# Reading a nanobody interface with an oxidized purine nucleoside triphosphate hydrolase

The surface this nanobody covers includes a loop bearing exposed hydrophobic side chains, a recess lined with aromatic and acidic residues, and a turn near the C-terminus. It belongs to an oxidized purine nucleoside triphosphate hydrolase from the Patescibacteria group. All structures and binding effects here are computed, not measured.

Target sequence: MRPVTLCFLVKDNKVLLAIKKRSLSGFNVAIGKWNGVGGKVDSGETIKAAAVREISEEIGVKTDEKNLEKVGNIKFYFKDKSEWNQEVHIFLVRDWLGDPKESEEMMPKWYSHDEVPFEDMWQDDKHWLPMVLAGKKVEGRFDFINEGSQIDGFDIREI

Starting nanobody: QWQLVESGGGLVQAGGSLRLSCTASGRTSRIGMMGWYRQTAGNEREWVAYIINNGFTIYADSVKGRFTISRDNAKNTVYLQMNSLKPEDTAVYYCAAHEELAGRPVGVPPKISWGQGTPVTVSS

A model of the two together, with the target as the first chain:
Amino acid sequence: MRPVTLCFLVKDNKVLLAIKKRSLSGFNVAIGKWNGVGGKVDSGETIKAAAVREISEEIGVKTDEKNLEKVGNIKFYFKDKSEWNQEVHIFLVRDWLGDPKESEEMMPKWYSHDEVPFEDMWQDDKHWLPMVLAGKKVEGRFDFINEGSQIDGFDIREI
Amino acid sequence: QWQLVESGGGLVQAGGSLRLSCTASGRTSRIGMMGWYRQTAGNEREWVAYIINNGFTIYADSVKGRFTISRDNAKNTVYLQMNSLKPEDTAVYYCAAHEELAGRPVGVPPKISWGQGTPVTVSS
């Protein structure tokens, strides 16, 4: 199962999300969705090293692995697209250098917890992100059908 | 599935304006965003502008400040207002609708539905 990183910078009861404007490698399904910052773990790269790298690449800020607080581990299963299966490692980040900035691919924006735009995020986020922002840690899985167009079921638990 | 019906193309002099429209019909609940692409002869289709269900808009750098995308949700219609047109804007303009996914696959291209295209010619 492919490891993927997902990081949320948090400050003053707000969370940083970024909307993907375009992909330099072509169009993909993530364009137009607000999300945390992250991506695939490269060959020979640790999960935390990938998280730090993605934060720098996507929003231009610098942090260290010690500032990554692990808050979630969620597995995503695609019944008829098993090559899309992924294990998402979720981190909060409270300390960094620099200011998040817009790039060709990403536009960052701070949201108060009550204003998180779930309708323009991946459909799973509303089932776990509020728990994480409230200080909880989560584990579980989502199951998708119809080539990823529909949630079949999920199990999310506090740990 | 849905169908996309476009209108508004034509011939215009440089500096002029055109307004394109695209109406979606059918099972439109799966549309995550709608937008416009354009294609010149011998080239790939290129993205121009799109609008998300919440009204967020994104533009290619080459059209920012000159083109405005908007949506009428009651009519399932998206508009592209093209102002200050230049000869390099000459292309076939395609309405596109991107299928919404519930899941979050990494690096997957979207399923796109296309209109038939509407030619725009900007003369000098």

Numbering runs sequentially along each chain, without an antibody numbering scheme. Target residues are always labelled as such, and all others are the binder's.

Initially, Y37, W47 and H98 gather around target F27, while M33 and Y50 meet target I31. In CDR3, A102 lies against the turn at target G148, and R104 reaches target D124 and D125 in the recess. Each variant is built from and compared with the parent, the best design so far.

## E99->R and R104->P

With E99->R and R104->P, predicted affinity decreases. R99 gains a salt bridge to target E147. P104 still touches target F76 and W122, but lacks arginine's salt bridges to target D124 and D125 and its hydrogen bond to target N35. These losses probably outweigh the new charge pair.

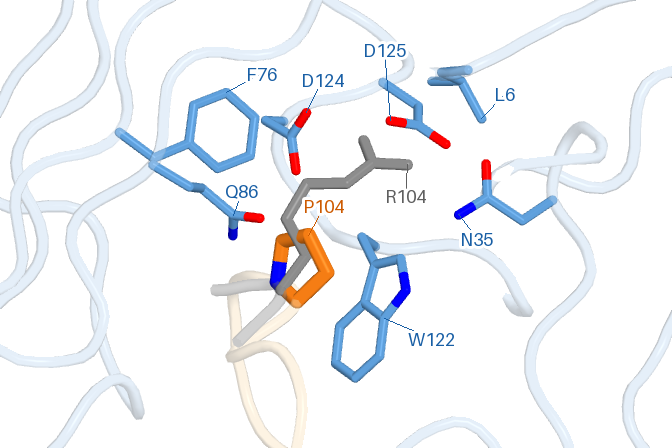
R104->P, with the old side chain gray, the new one orange, and target residues including N35, D124 and D125 blue. Each close-up shows one of several predicted models, with close polar atoms joined by dashes; some don't hold up in repeat predictions, and the text doesn't count them.

## H98->L and R104->P

After H98->L and R104->P, the binder is expected to roughly match the parent in affinity, so the parent stays. Proline forfeits the same polar contacts, while L98 keeps target F27 and adds target V29. Better hydrophobic packing may offset the loss, a reminder that a neutral result can hide opposing effects.

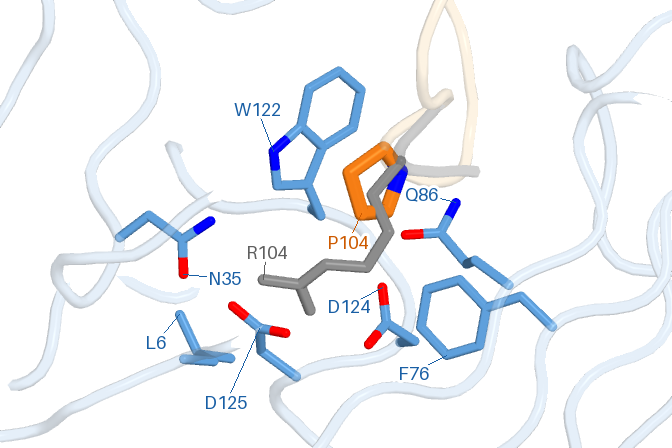
R104->P beside target N35, F76, W122, D124 and D125.

## A102->L and R104->V

Calculations indicate that A102->L with R104->V strongly disfavors complex formation. No reliable pose emerges, so the new contacts are unknown. Leucine may crowd alanine's place among target Q123, F144 and Q150, and valine cannot pair with the target aspartates.

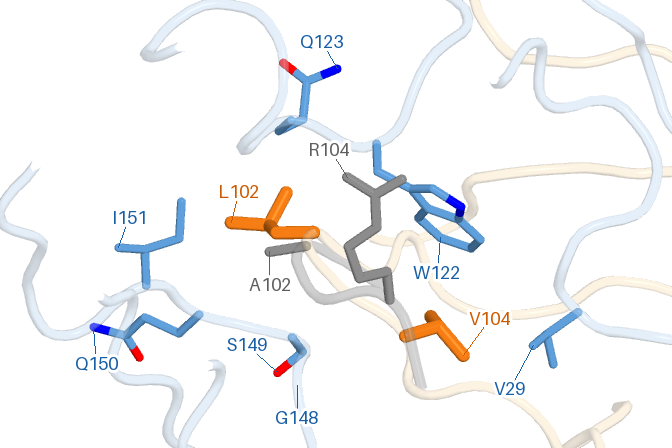
A102->L and R104->V, with target W122, Q123, G148 and Q150.

## G32->Y and H98->L

For G32->Y and H98->L, predicted binding goes up. Glycine has no stable contact, whereas Y32 hydrogen-bonds to the backbone of target I31. L98 extends histidine's contact with target F27 to target N28 and V29. Y37 also gains a hydrogen bond to the backbone of target F27, though N54 loses one to target D120.

The pair seems to grip the hydrophobic loop more fully, using both its side chains and its exposed backbone. Both mutations enter the parent.

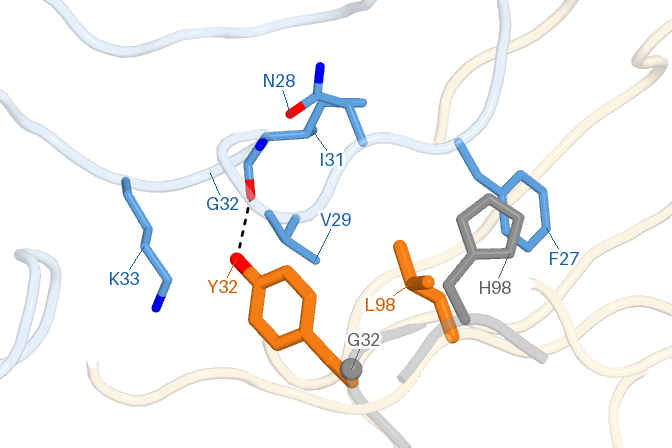
G32->Y and H98->L near target F27, N28, V29 and I31, with the old binder laid onto the new pose.

## L101->W and A102->Y

With L101->W and A102->Y, modelled affinity falls sharply. W101 adds contacts with target W84, W122 and E147, but Y102 loses alanine's backbone hydrogen bonds to target Q123 and G148. The pose shifts, and Y37 loses its hydrogen bond. The large rings plausibly buy their extra contact at the cost of a close backbone fit.

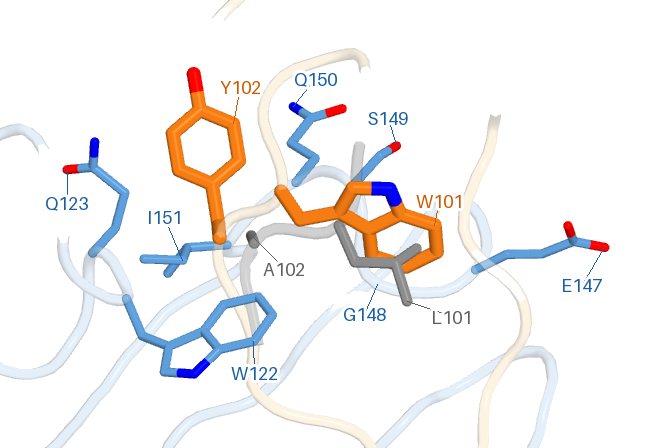
L101->W and A102->Y among target W122, Q123, E147 and G148.

## Y50->F and I58->W

In the model, Y50->F and I58->W seem to leave affinity about where it is. Without the hydroxyl, F50 retains target F27 but loses target I31. The larger W58 keeps target R22 and also reaches target K21. These modest changes may cancel, and neither is kept.

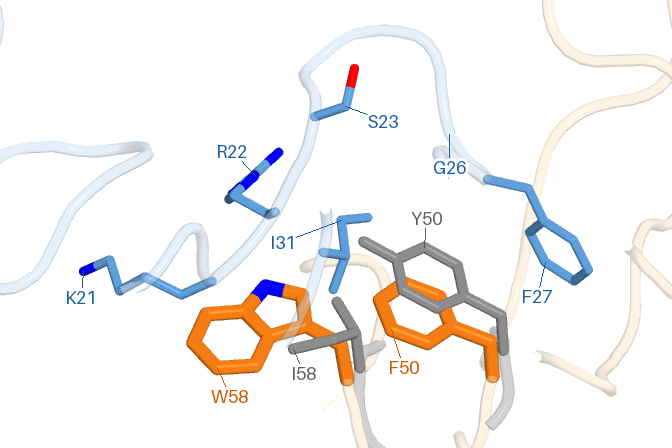
Y50->F and I58->W near target K21, R22, F27 and I31.

## Y32->I and R104->Y

Given Y32->I and R104->Y, affinity is predicted to decrease. I32 rests against target I31 and G32 but cannot make tyrosine's hydrogen bond. Y104 still hydrogen-bonds to target N35 and touches target L6, F76 and V88, yet the salt bridges vanish and the binder shifts. Aromatic packing appears a poor exchange for charge here, although either mutation could contribute.

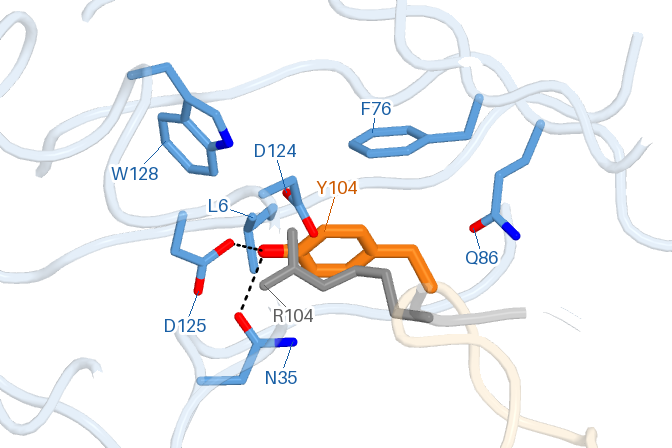
R104->Y surrounded by target L6, N35, F76, D124 and D125.

## E100->I and A102->Y

After E100->I and A102->Y, the binder shows a computed loss in affinity relative to the parent. I100 gives up the salt bridge to target K33 and only grazes target S149. Y102 keeps the backbone hydrogen bond to target G148 but loses that to target Q123. Both mutations appear to remove a polar interaction with little in return.

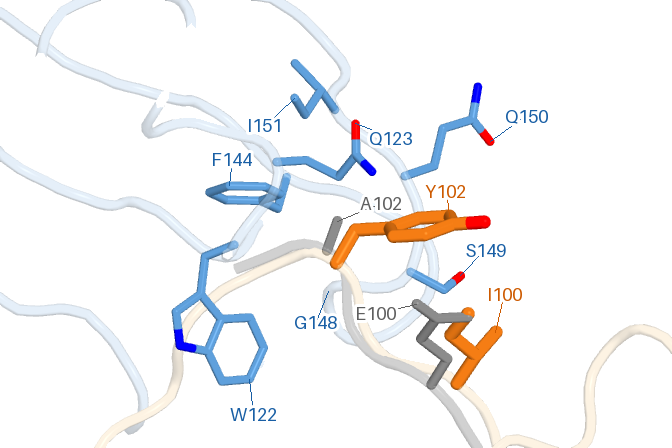
E100->I and A102->Y, with target Q123, G148, S149 and Q150.

## Y32->F and Y59->W

Calculations find Y32->F with Y59->W roughly neutral toward complex formation, and the parent stands. F32 trades the hydrogen bond for packing against target V29 and I31, suggesting that a ring can serve here without its hydroxyl. Y59 only brushes target R22, and W59 finds no lasting partner.

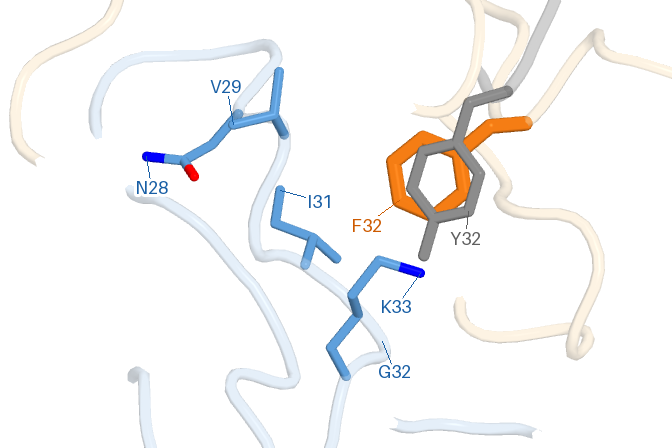
Y32->F alongside target V29, I31 and K33.

## Y32->N and F56->L

For Y32->N and F56->L, predicted binding drops steeply. The shorter N32 loses the hydrogen bond to target I31 and scarcely reaches target G32. L56 gives up phenylalanine's packing against target K21 and I31. Preserving polarity or hydrophobicity is apparently insufficient when the side chains no longer span the gap.

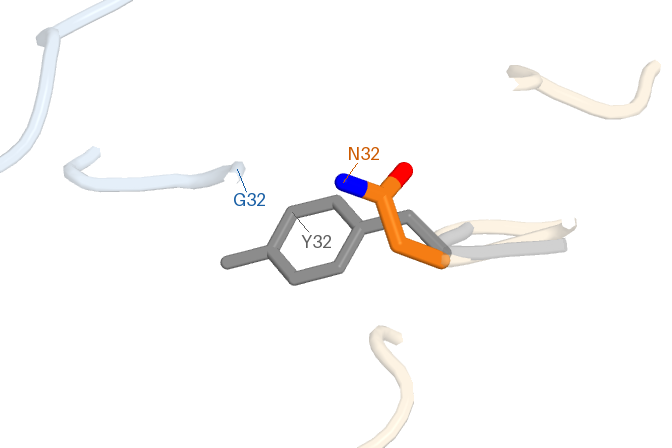
Y32->N near target G32, with the old binder laid onto the new pose.

## I58->E and E99->R

With I58->E and E99->R, computed affinity rises. E99 hardly engages the target, whereas R99 forms a salt bridge with target E147 and hydrogen-bonds to the backbone of target N146. E58 lies against target R22 as isoleucine does, now with a complementary charge.

Better charge matching probably outweighs the loss of E100's salt bridge to target K33, and both mutations are carried forward. The earlier setback with E99->R may therefore reflect its partner, R104->P.

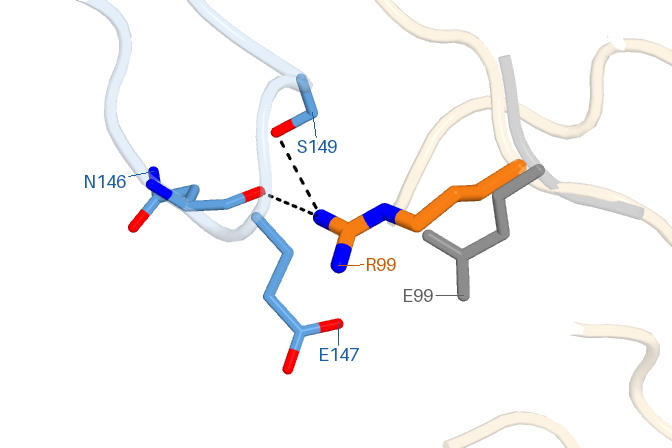
E99->R beside target N146, E147 and S149.

## M34->L and A96->I

It would seem that M34->L and A96->I leave predicted affinity lower. Local contacts explain little: L34 loses a marginal touch on target F27, which position 96 contacts either way. The cost may be indirect, since Y37 loses its hydrogen bond and W47 and F56 lose packing along the target loop, although N54 regains its bond to target D120.

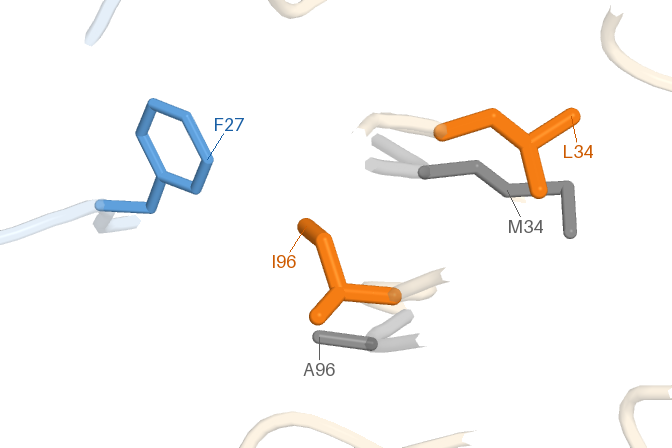
M34->L and A96->I with target F27.

## N54->H and R99->Y

Following N54->H and R99->Y, affinity is expected to stay about level. H54 turns a glancing contact with target D120 into a hydrogen bond. Y99 hydrogen-bonds to target E147, replacing the salt bridge and giving up the bond to target N146. Gains and losses may balance, and the parent is retained.

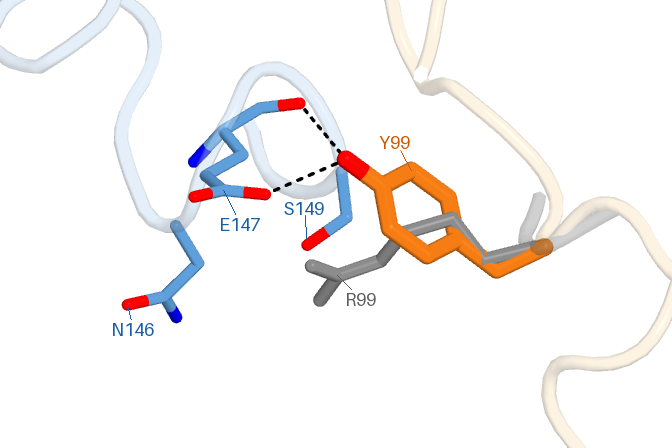
R99->Y beside target N146, E147 and S149.

## A96->V and A102->N

After A96->V and A102->N, the binder shows a large predicted loss in affinity. The model cannot place this variant with confidence. In the parent, A96 touches target F27, and A102 makes backbone hydrogen bonds to target Q123 and G148. Crowding is plausible at either site, as every variant enlarging one of these alanines has fared worse.

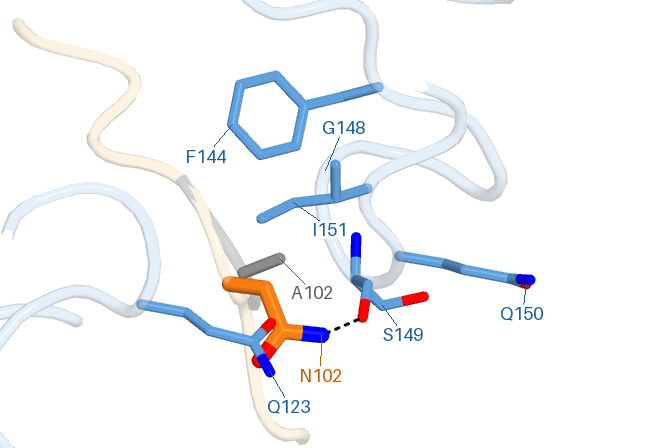
A102->N with target Q123, F144, G148 and Q150.

## P105->T and P110->W

Calculations indicate that P105->T with P110->W greatly disfavors complex formation. Again there is no trustworthy pose to inspect. The parent's P105 sits against target V29 and W84, while P110 only skims target F27. Because proline restricts the backbone, these replacements may disturb the shape of CDR3.

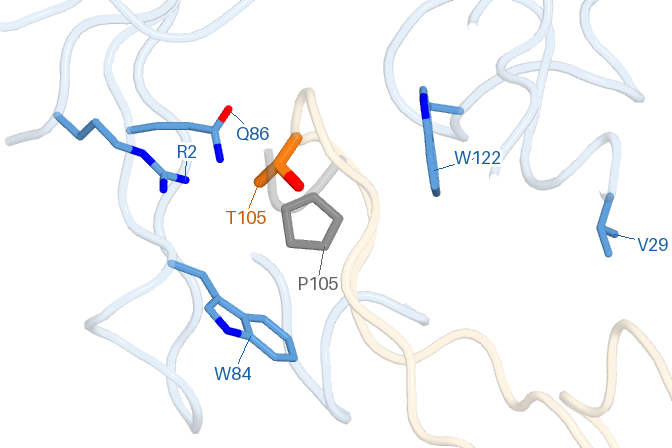
P105->T with target V29, W84 and W122.

## M33->I and P109->E

For M33->I and P109->E, modelled binding goes up. The branched I33 keeps target F27 and exchanges target I31 for target N28. E109 lightly brushes target N28 and W84, where proline has no consistent contact. W47 and Y50 gain hydrogen bonds to the backbones of target L24 and S23, respectively, so the benefit may come from subtly better seating on the loop. Both mutations are kept.

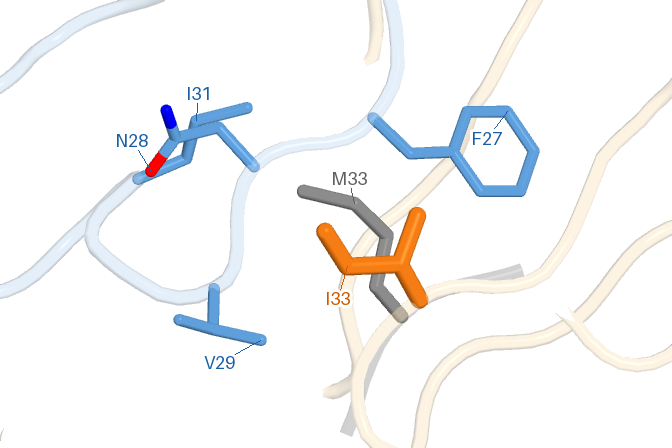
M33->I near target F27, N28, V29 and I31.

## The resulting design

The best design overall combines G32->Y, M33->I, I58->E, H98->L, E99->R and P109->E. It is predicted to bind far better than the start, with a confidently modelled interface.

Final nanobody: QWQLVESGGGLVQAGGSLRLSCTASGRTSRIYIMGWYRQTAGNEREWVAYIINNGFTEYADSVKGRFTISRDNAKNTVYLQMNSLKPEDTAVYYCAALRELAGRPVGVEPKISWGQGTPVTVSS

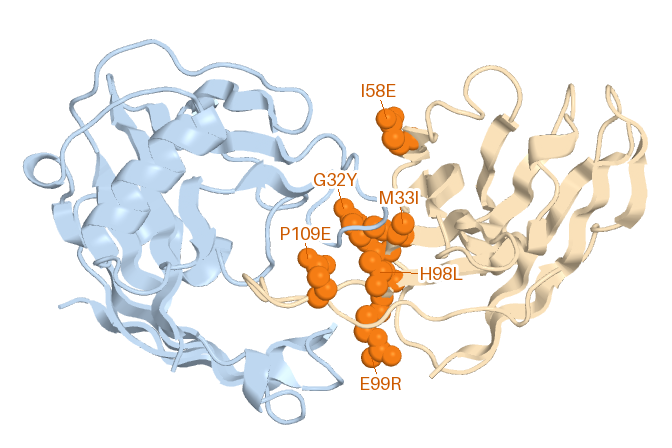
The whole final complex, with the target pale blue, the binder pale orange and side chains that differ from the start as orange spheres.

## What this target wants from a binder

Since mutations come in pairs, preferences at single positions remain inferences. The predictions favor hydrophobic coverage of target F27, V29 and I31, supplied by I33, Y37, Y50, F56 and L98, together with an aromatic ring at position 32. Hydrogen bonds from Y32, W47 and Y50 to the target backbone supplement that packing.

They also favor complementary charges. In the final model, R104 pairs with target D124 and D125, R99 with target E147, and E58 with target R22. Tyrosine is tolerated at position 99, at least alongside H54.

Finally, the predictions favor alanine at positions 96 and 102 and keeping P105 and P110. They argue against enlarging those alanines, shrinking the rings at 32 and 56 together, or removing the charge at 104 without a compensating gain.